An arginine on a β-strand, with two more arginines and a lysine nearby, marks this site on a putative thioesterase domain-containing protein from Oceanospirillales. The binder is a helical miniprotein of 72 residues. All structures and outcomes described here are model predictions, and none comes from an experiment.

Target sequence: MNHQQTAELFQGWLKDQIPLISHMGLGEPVYDGRSLVLTAALAPNVNDKGTGFGGSLATLATLCGWAIVTLYLREQGRDCDVMIRDSQLKYLAPVSDDFSAITVLPEQAELDSFMSYMETKGRGRLHLKVEIRQGDTLAMTLDGAYVAVDRG

Starting binder sequence: MIFKSIEDLYRYGGFESAEEFLAAAGRADGVTPEQIEELLANAGDPEVQAALREILEDAMDARFIENWRRNR

Predicted structure:
Amino acid sequence: MNHQQTAELFQGWLKDQIPLISHMGLGEPVYDGRSLVLTAALAPNVNDKGTGFGGSLATLATLCGWAIVTLYLREQGRDCDVMIRDSQLKYLAPVSDDFSAITVLPEQAELDSFMSYMETKGRGRLHLKVEIRQGDTLAMTLDGAYVAVDRG
Amino acid sequence: MIFKSIEDLYRYGGFESAEEFLAAAGRADGVTPEQIEELLANAGDPEVQAALREILEDAMDARFIENWRRNR
């Protein structure tokens, strides 16, 4: 199964497992094994001003980082619990239309170190940067520490 | 176990210095994130500070996972 098929199945499963996500108007994910793009419709995520609700932007960004770590681990043959430990959000511009969360896995050296920790300690941590964008406009950044632990 | 000072930490572990203790970094038993932050506040050497920050991250992960497991 290729990366894109894996991401599509994962998003379908996720909607069944996390009820809030089914209300966010998610579009098709894009995943090539190194980067993940999640999209959301403006309408179900609109605030009282007609722009994107900051909480929805944060939710989609947090989900994107969570998802790429989970997808990476599943493609490495590991079924792990993945959780955000902490994050810093910076709101830079409003969104006024459908929006995307975009993230990229770290370089291979960092991934190898992460996998070594998973193998030896049963846990690991990745620092990810996630962007919320409307087209070419950067609306928000999330810097997050994502912790993974083996399901024992 | 909670240690009151850097001296107590390395003496408990059988080390003669904070640097020896740091070189054995990776053991988390008996060391809290707060104790590591105290070591950071007293460390002047940038390389020691960088190593302590990595140990702090690992200690924070361990506590986070333990709390999550205890409450699920």
């Amino acid at each position: 199964m290729n990366h894109q098929q894996t991401a599509e199945l994962f998003q379908g499963w996720l909607k069944d497992q996390i009820p809030l996500i089914s209300h966010m108007g998610l579009g098709e994910p894009v995943y090539d094994g190194r980067s993940l793009v999640l999209t959301a419709a403006l309408a179900p995520n609109v605030n009282d001003k007609g722009t994107g609700f900051g909480g929805s932007l944060a939710t989609l960004a947090t989900l994107c980082g969570w998802a790429i770590v989970t997808l990476y681990l599943r493609e490495q043959g590991r079924d792990c619990d993945v959780m955000i430990r902490d994050s810093q959000l910076k709101y830079l511009a409003p969104v006024s239309d459908d929006f995307s969360a975009i993230t990229v896995l770290p370089e291979q050296a960092e991934l190898d170190s992460f996998m070594s920790y998973m193998e030896t300690k049963g846990r690991g941590r990745l620092h990810l940067k996630v962007e919320i964008r409307q087209g070419d406009t950067l609306a928000m950044t999330l810097d997050g520490a994502y912790v993974a632990v083996d399901r024992g | 176990m909670i240690f009151k000072s850097i001296e107590d930490l390395y003496r408990y572990g059988g080390f003669e210095s904070a640097e020896e203790f740091l070189a054995a970094a990776g053991r988390a038993d008996g060391v809290t994130p707060e104790q590591i932050e105290e070591l950071l506040a007293n460390a002047g050497d940038p390389e020691v500070q960088a190593a302590l920050r990595e140990i702090l991250e690992d200690a924070m992960d361990a506590r986070f996972i333990e709390n999550w497991r205890r409450n699920r």

That arginine is the target's Arg85, and the starting binder meets it with helix 4. Binder residues Glu57 and Asp61 form salt bridges with target Arg85 and Arg125, while Asp58 pairs with target Lys121 and Arg123. Along the same helix, Met60 lies against target Arg85, Phe64 against Met83, Arg85 and Val147, Ile65 against Arg123 and Val147, and Trp68 against Asp81 and Met83. The binder's terminal Arg72 pairs with target Asp81. This binder is the first working design, the best so far, on which substitutions are made and against which they are judged.

Met60Asp/Asp61Gln, in helix 4, gives a much lower predicted affinity. It replaces both the methionine that rests on target Arg85 and the carboxylate that bridges Arg85 and Arg125. No reliable binding pose emerges, so there are no new contacts to examine, and the effects of the two substitutions cannot be separated.

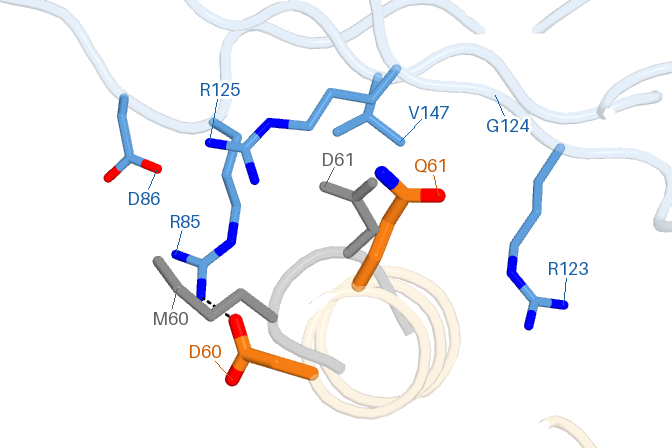
Met60Asp/Asp61Gln is shown near target Arg85, Asp86, Arg123 and Arg125, with old side chains in gray, new ones in orange and target residues in blue. Only one of the repeated predictions is pictured each time, with dashes for its possible hydrogen bonds; some don't hold up in repeat predictions, and the text doesn't count them.

With Glu57Asp, predicted affinity is essentially unchanged. The shorter acid keeps the salt bridges to target Arg85 and Arg125, and adds a hydrogen bond to His127 and a backbone hydrogen bond to Arg85. Either side-chain length seems able to deliver the negative charge. The working design retains Glu57.

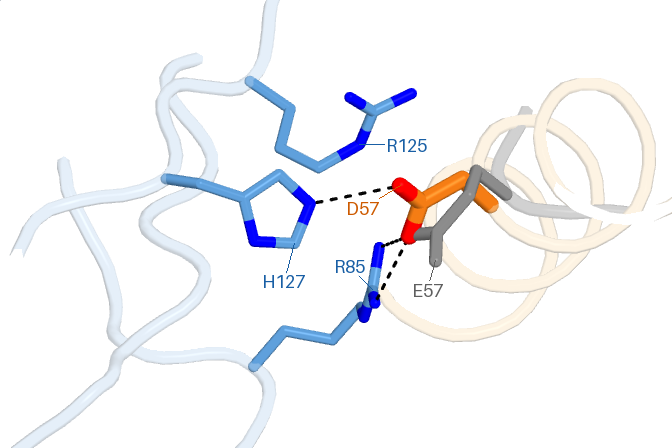
Glu57Asp is shown with target Arg85, Arg125 and His127.

The Gly26Gln/Ala62Val design outperforms the starting binder in silico. Gln26, in helix 2, grazes target Arg123 where glycine made no lasting contact, and Val62, in helix 4, brushes that arginine as lightly as alanine did. Binder Glu57 gains a backbone hydrogen bond to target Arg85, while Asp58 loses its salt bridge to target Lys121. These small shifts do not clearly explain the gain. Both substitutions are carried forward.

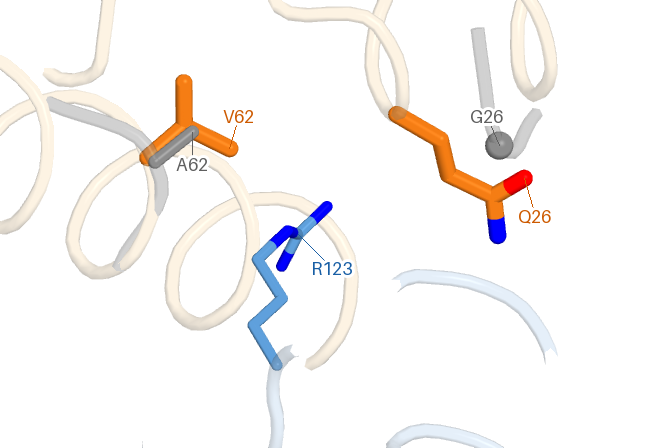
Gly26Gln/Ala62Val is shown beside target Arg123.

Asp8Glu leaves predicted affinity about where it was. Neither acid at this helix 1 position engages the target, and the charge is conserved. The substitution is not kept.

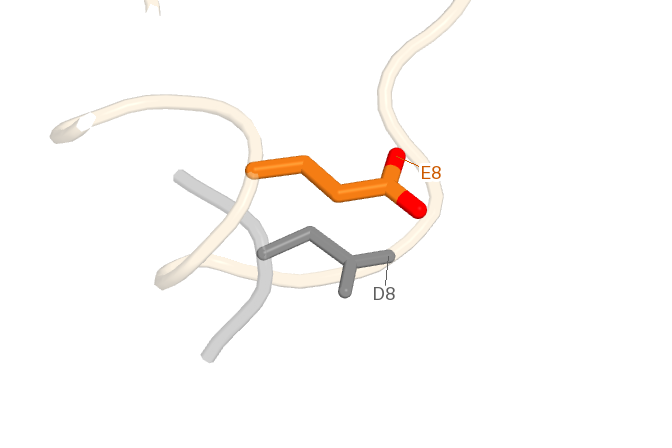
Asp8Glu is shown, with no target residue near enough to draw.

Asp61Glu/Phe64Val underperforms the working design by a wide margin in silico. Asp61 had bridged target Arg85 and Arg125, and Phe64 had covered Met83, Arg85 and Val147. The altered binder cannot be placed on the target with confidence. A longer acid may misplace the charge, or valine may be too small to stand in for the ring.

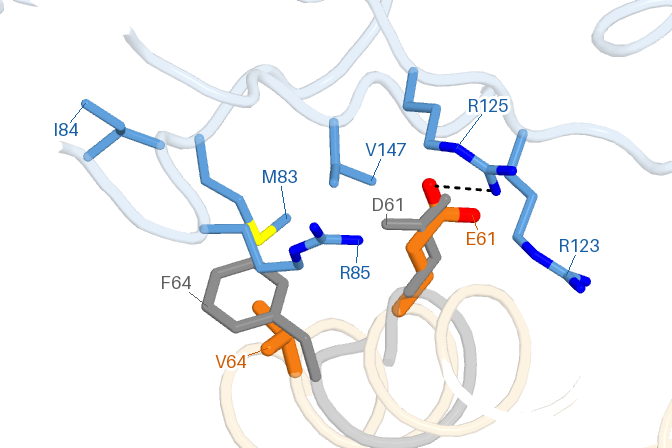
Asp61Glu/Phe64Val is shown with target Met83, Arg85, Arg125 and Val147.

Predicted affinity is also far lower for Phe64Arg, which yields no dependable pose. The phenyl ring had occupied a surface formed by target Met83, Val147 and Arg85. Arginine probably suits that largely nonpolar patch poorly, and it would bring a positive charge next to Arg85.

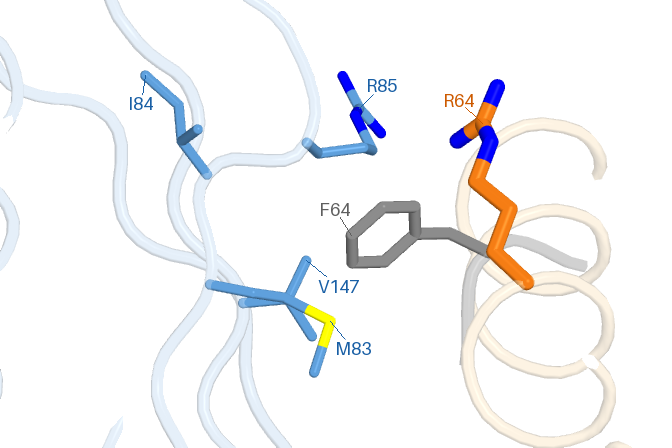
Phe64Arg is shown with target Met83, Ile84, Arg85 and Val147.

Tyr12Phe/Val31Leu performs on a par with the working design in silico. Position 12 is in helix 1 and position 31 in a loop, and neither holds a contact with the target before or after. These conservative substitutions are set aside.

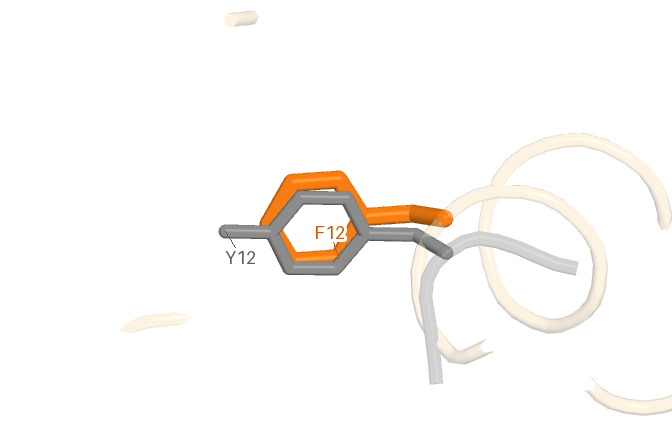
Tyr12Phe is shown, with no target residue within drawing distance.

For Phe64Tyr/Trp68His, predicted affinity is lower. Tyr64 stays against target Met83 and Arg85, and now touches Ile84 and hydrogen-bonds to its backbone, but it leaves Val147. His68 keeps the tryptophan's contact with target Met83 and loses that with Asp81. The new hydrogen bond apparently does not make up for the lost packing, though either substitution could be responsible.

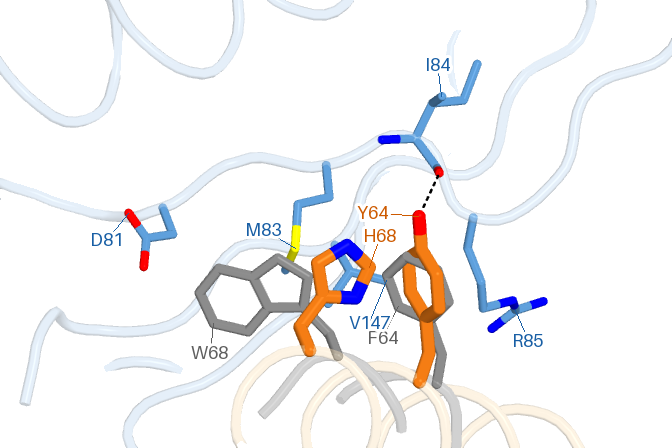
Phe64Tyr/Trp68His is shown with target Asp81, Met83, Ile84, Arg85 and Val147.

Asp29Asn, in the loop after helix 2, gives a much higher predicted affinity. The aspartate had no stable partner on the target, whereas the asparagine hydrogen-bonds to Lys121. In addition, binder Ala28 gains a backbone hydrogen bond to target Arg123, and binder Asp58 settles against target Tyr117 and pairs with Arg125. Removing an acid near a basic surface might seem unfavorable, but the neutral amide may let the loop and helix 4 seat together more closely. Asn29 joins the working design.

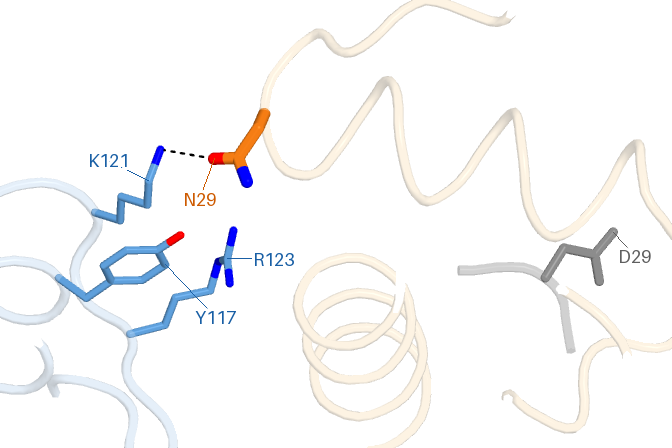
Asp29Asn is shown with target Tyr117, Lys121 and Arg123, with the old binder laid onto the new pose.

Met60Leu/Trp68Gly underperforms this new working design in silico. Leucine rests on target Arg85 as methionine did, but glycine gives up the tryptophan's packing against Asp81 and Met83. Binder Phe64 picks up target Ile84, and Glu57 loses its hydrogen bond to target His127. Trading the indole for a residue that favors helices poorly is a plausible cause, although it is not tested alone.

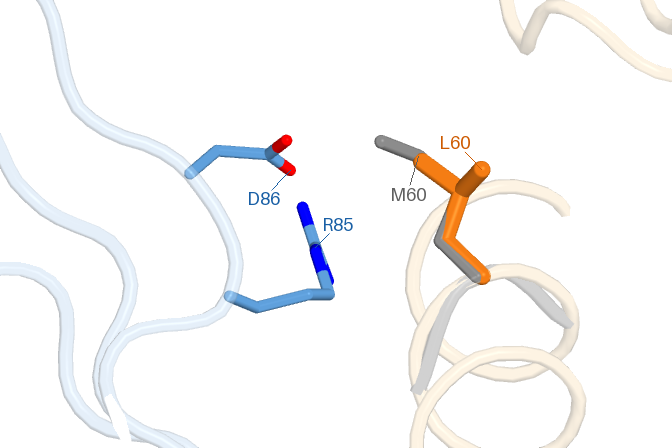
Met60Leu is shown with target Arg85 and Asp86.

Phe64Tyr on its own makes predicted affinity far lower. The tyrosine again hydrogen-bonds to the backbone of target Ile84 and loses Val147. Farther away, binder Ala28 and Asn29 lose their hydrogen bonds, and Asp58 no longer packs against target Tyr117. Accommodating one hydroxyl seems to shift the binder enough to loosen the other side of the interface.

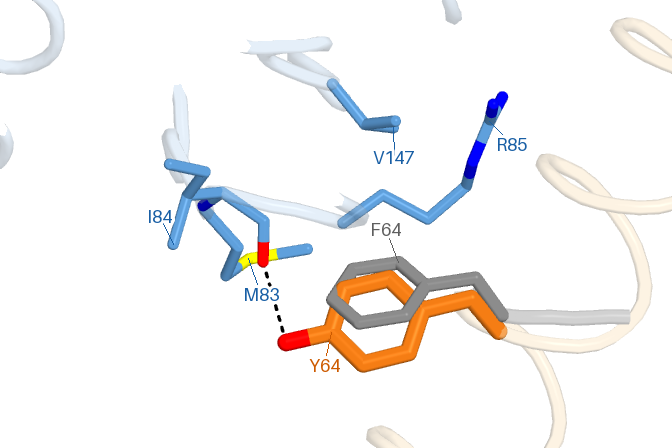
Phe64Tyr is shown with target Met83, Ile84, Arg85 and Val147.

Ala28Pro, at the end of helix 2, underperforms heavily in silico. The backbone hydrogen bond to target Arg123 disappears, and proline makes no lasting contact in its place. Binder Asn29 also releases target Lys121, and Asp58 loses its packing with target Tyr117 and its salt bridge to Arg125. Proline's constrained backbone probably distorts this end of the helix and the adjoining loop.

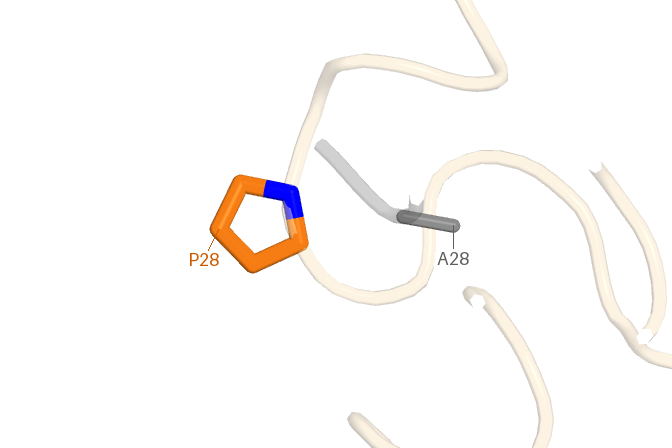
Ala28Pro is shown with the old binder laid onto the new pose and no target residue close enough to draw.

With Glu54Arg/Asp61Asn, both in helix 4, predicted affinity is much lower. Glu54 had paired with target Arg125, and Arg54 finds no steady partner. Asn61 still lies against target Arg125, but offers only a hydrogen bond to Arg85 in place of the aspartate's salt bridges. Binder Glu57 and Asp58 also lose contacts with Arg125. Together, the substitutions likely leave too little negative charge facing the arginines.

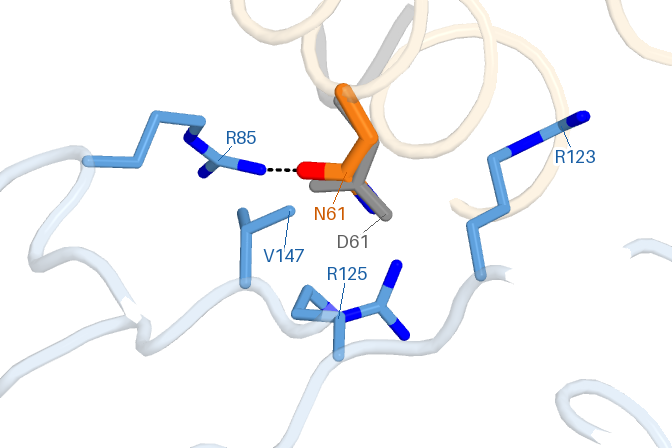
Asp61Asn is shown with target Arg85, Arg123, Arg125 and Val147.

The Asn29Tyr/Asp58Val design greatly underperforms in silico. Tyr29 does not keep the hydrogen bond to target Lys121, and neighboring Ala28 loses its bond to target Arg123. Asp58 had hydrogen-bonded to target Tyr117 and paired with Arg123 and Arg125, whereas valine only skims these residues. Either loss of polar contacts could account for the decline.

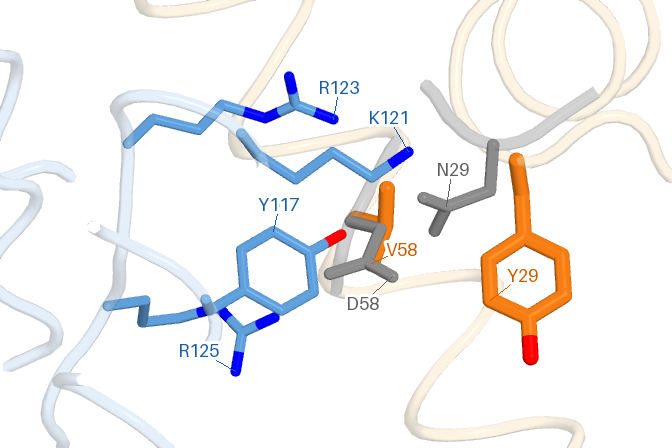
Asn29Tyr/Asp58Val is shown with target Tyr117, Lys121, Arg123 and Arg125.

Trp68Arg results in a far lower predicted affinity. The arginine still lies on target Met83, but it loses the packing against Asp81 and forms no salt bridge with it. Binder Phe64 gains a contact with target Ile84. A broad aromatic face appears to suit this spot better than a flexible cation, even with an acid close by.

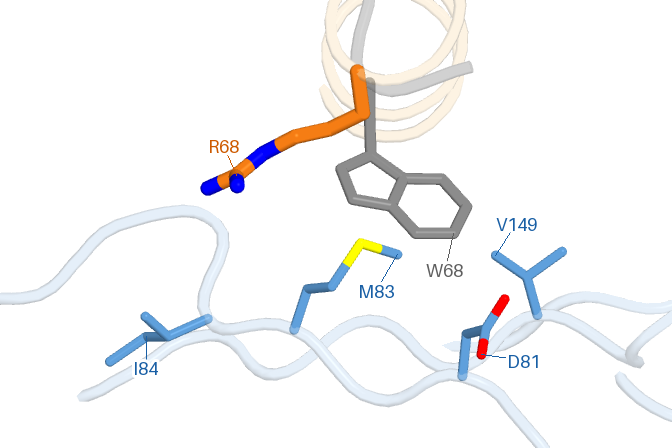
Trp68Arg is shown with target Asp81, Met83, Ile84 and Val149.

In silico, Glu57Ser/Ile65Met underperforms severely. Serine hydrogen-bonds to target Arg85 and Arg125 where glutamate made salt bridges, and it misses His127. Met65 keeps the isoleucine's contacts with target Arg123 and Val149 but not Val147. Binder Asp58 also loses its packing with target Tyr117 and its salt bridge to Arg123. Weaker charge pairing and a poorer nonpolar fit may both contribute.

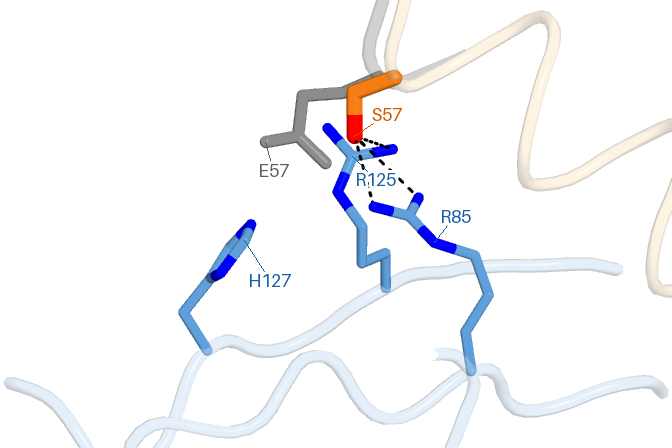
Glu57Ser is shown with target Arg85, Arg125 and His127.

Glu57Ile/Met60Leu has a much lower predicted affinity than the working design. Ile57 lies against target Arg125 but can form neither the salt bridges nor the hydrogen bond to His127, and binder Phe64 slips off target Val147. Since Leu60 again preserves the contact with target Arg85, the missing carboxylate is the likelier cause, though a cost from leucine is not excluded.

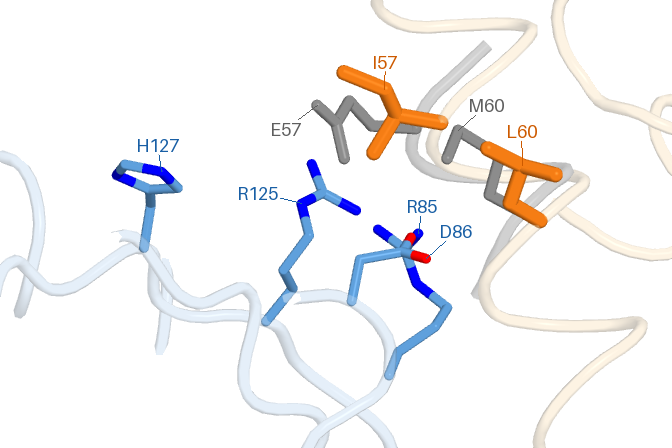
Glu57Ile/Met60Leu is shown with target Arg85, Asp86, Arg125 and His127.

Glu57His/Ile65Ala likewise underperforms by a large margin in silico. His57 hydrogen-bonds to target Arg85 and touches Arg125, without salt bridges. Ala65 scarcely reaches target Arg123 and Val149 and leaves Val147, and binder Asp58 stops pairing with Arg123. A new hydrogen bond from binder Trp68 to target Asp81, and packing of binder Arg69 against target Val149, seem insufficient to offset the lost charge and bulk.

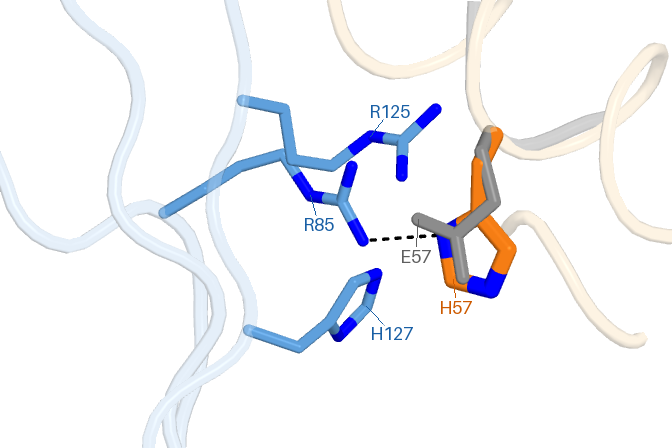
Glu57His is shown with target Arg85, Arg125 and His127.

Under Ala28Arg, predicted affinity is far lower. The arginine only grazes target Lys121 and Arg123, and the backbone hydrogen bond to Arg123 is gone. Binder Asp58 loses its packing with target Tyr117 and its salt bridge to Arg125, and Val62 no longer rests on target Arg123. A long cation is probably crowded or repelled beside these basic residues.

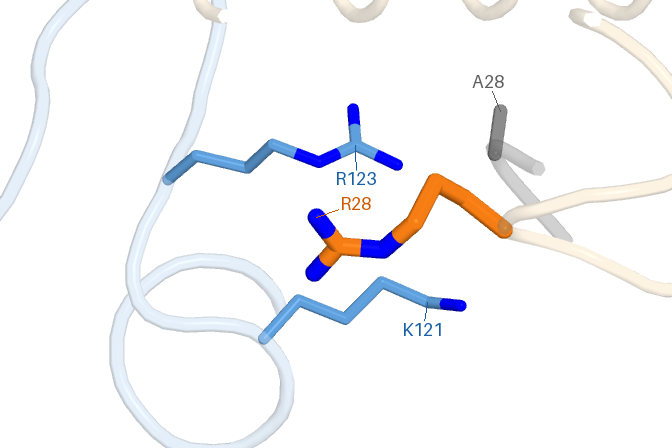
Ala28Arg is shown with target Lys121 and Arg123.

The best design overall carries Gly26Gln/Asp29Asn/Ala62Val. Its predicted affinity is much higher than that of the starting binder, and its interface is modelled with confidence.

Final binder sequence: MIFKSIEDLYRYGGFESAEEFLAAAQRANGVTPEQIEELLANAGDPEVQAALREILEDAMDVRFIENWRRNR

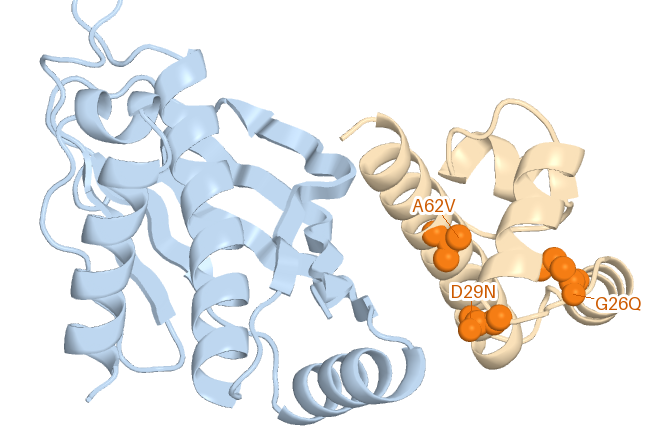
The final complex is shown with the target in pale blue, the binder in pale orange and the side chains of Gly26Gln/Asp29Asn/Ala62Val as orange spheres.

Against this target, the predictions favor a helix with an acidic stretch followed by a nonpolar one. Binder Glu54, Glu57, Asp58 and Asp61 supply carboxylates to the target's cluster of Arg85, Arg123 and Arg125. Aspartate serves about as well as glutamate at position 57. Every design that removes one of these charges has a much lower predicted affinity, although each also carries a second substitution.

In the nonpolar stretch, the clearest preference is for phenylalanine at binder position 64, over target Met83, Arg85 and Val147, where even tyrosine is strongly disfavored. Tryptophan is preferred at 68, over target Asp81 and Met83. Binder Ile65, spanning target Arg123, Val147 and Val149, and Met60, on target Arg85, also appear worth keeping, though that evidence comes only from paired substitutions. The same caution applies to binder Gln26 and Val62, which are favored as a pair.

Beside the helix, the predictions favor a small alanine at binder position 28, with its backbone bonded to target Arg123, and a neutral asparagine at 29 that reaches target Lys121. They disfavor proline at 28, arginine at 28, 64 or 68, and designs that shrink the large nonpolar side chains. Conservative substitutions away from the interface make little predicted difference.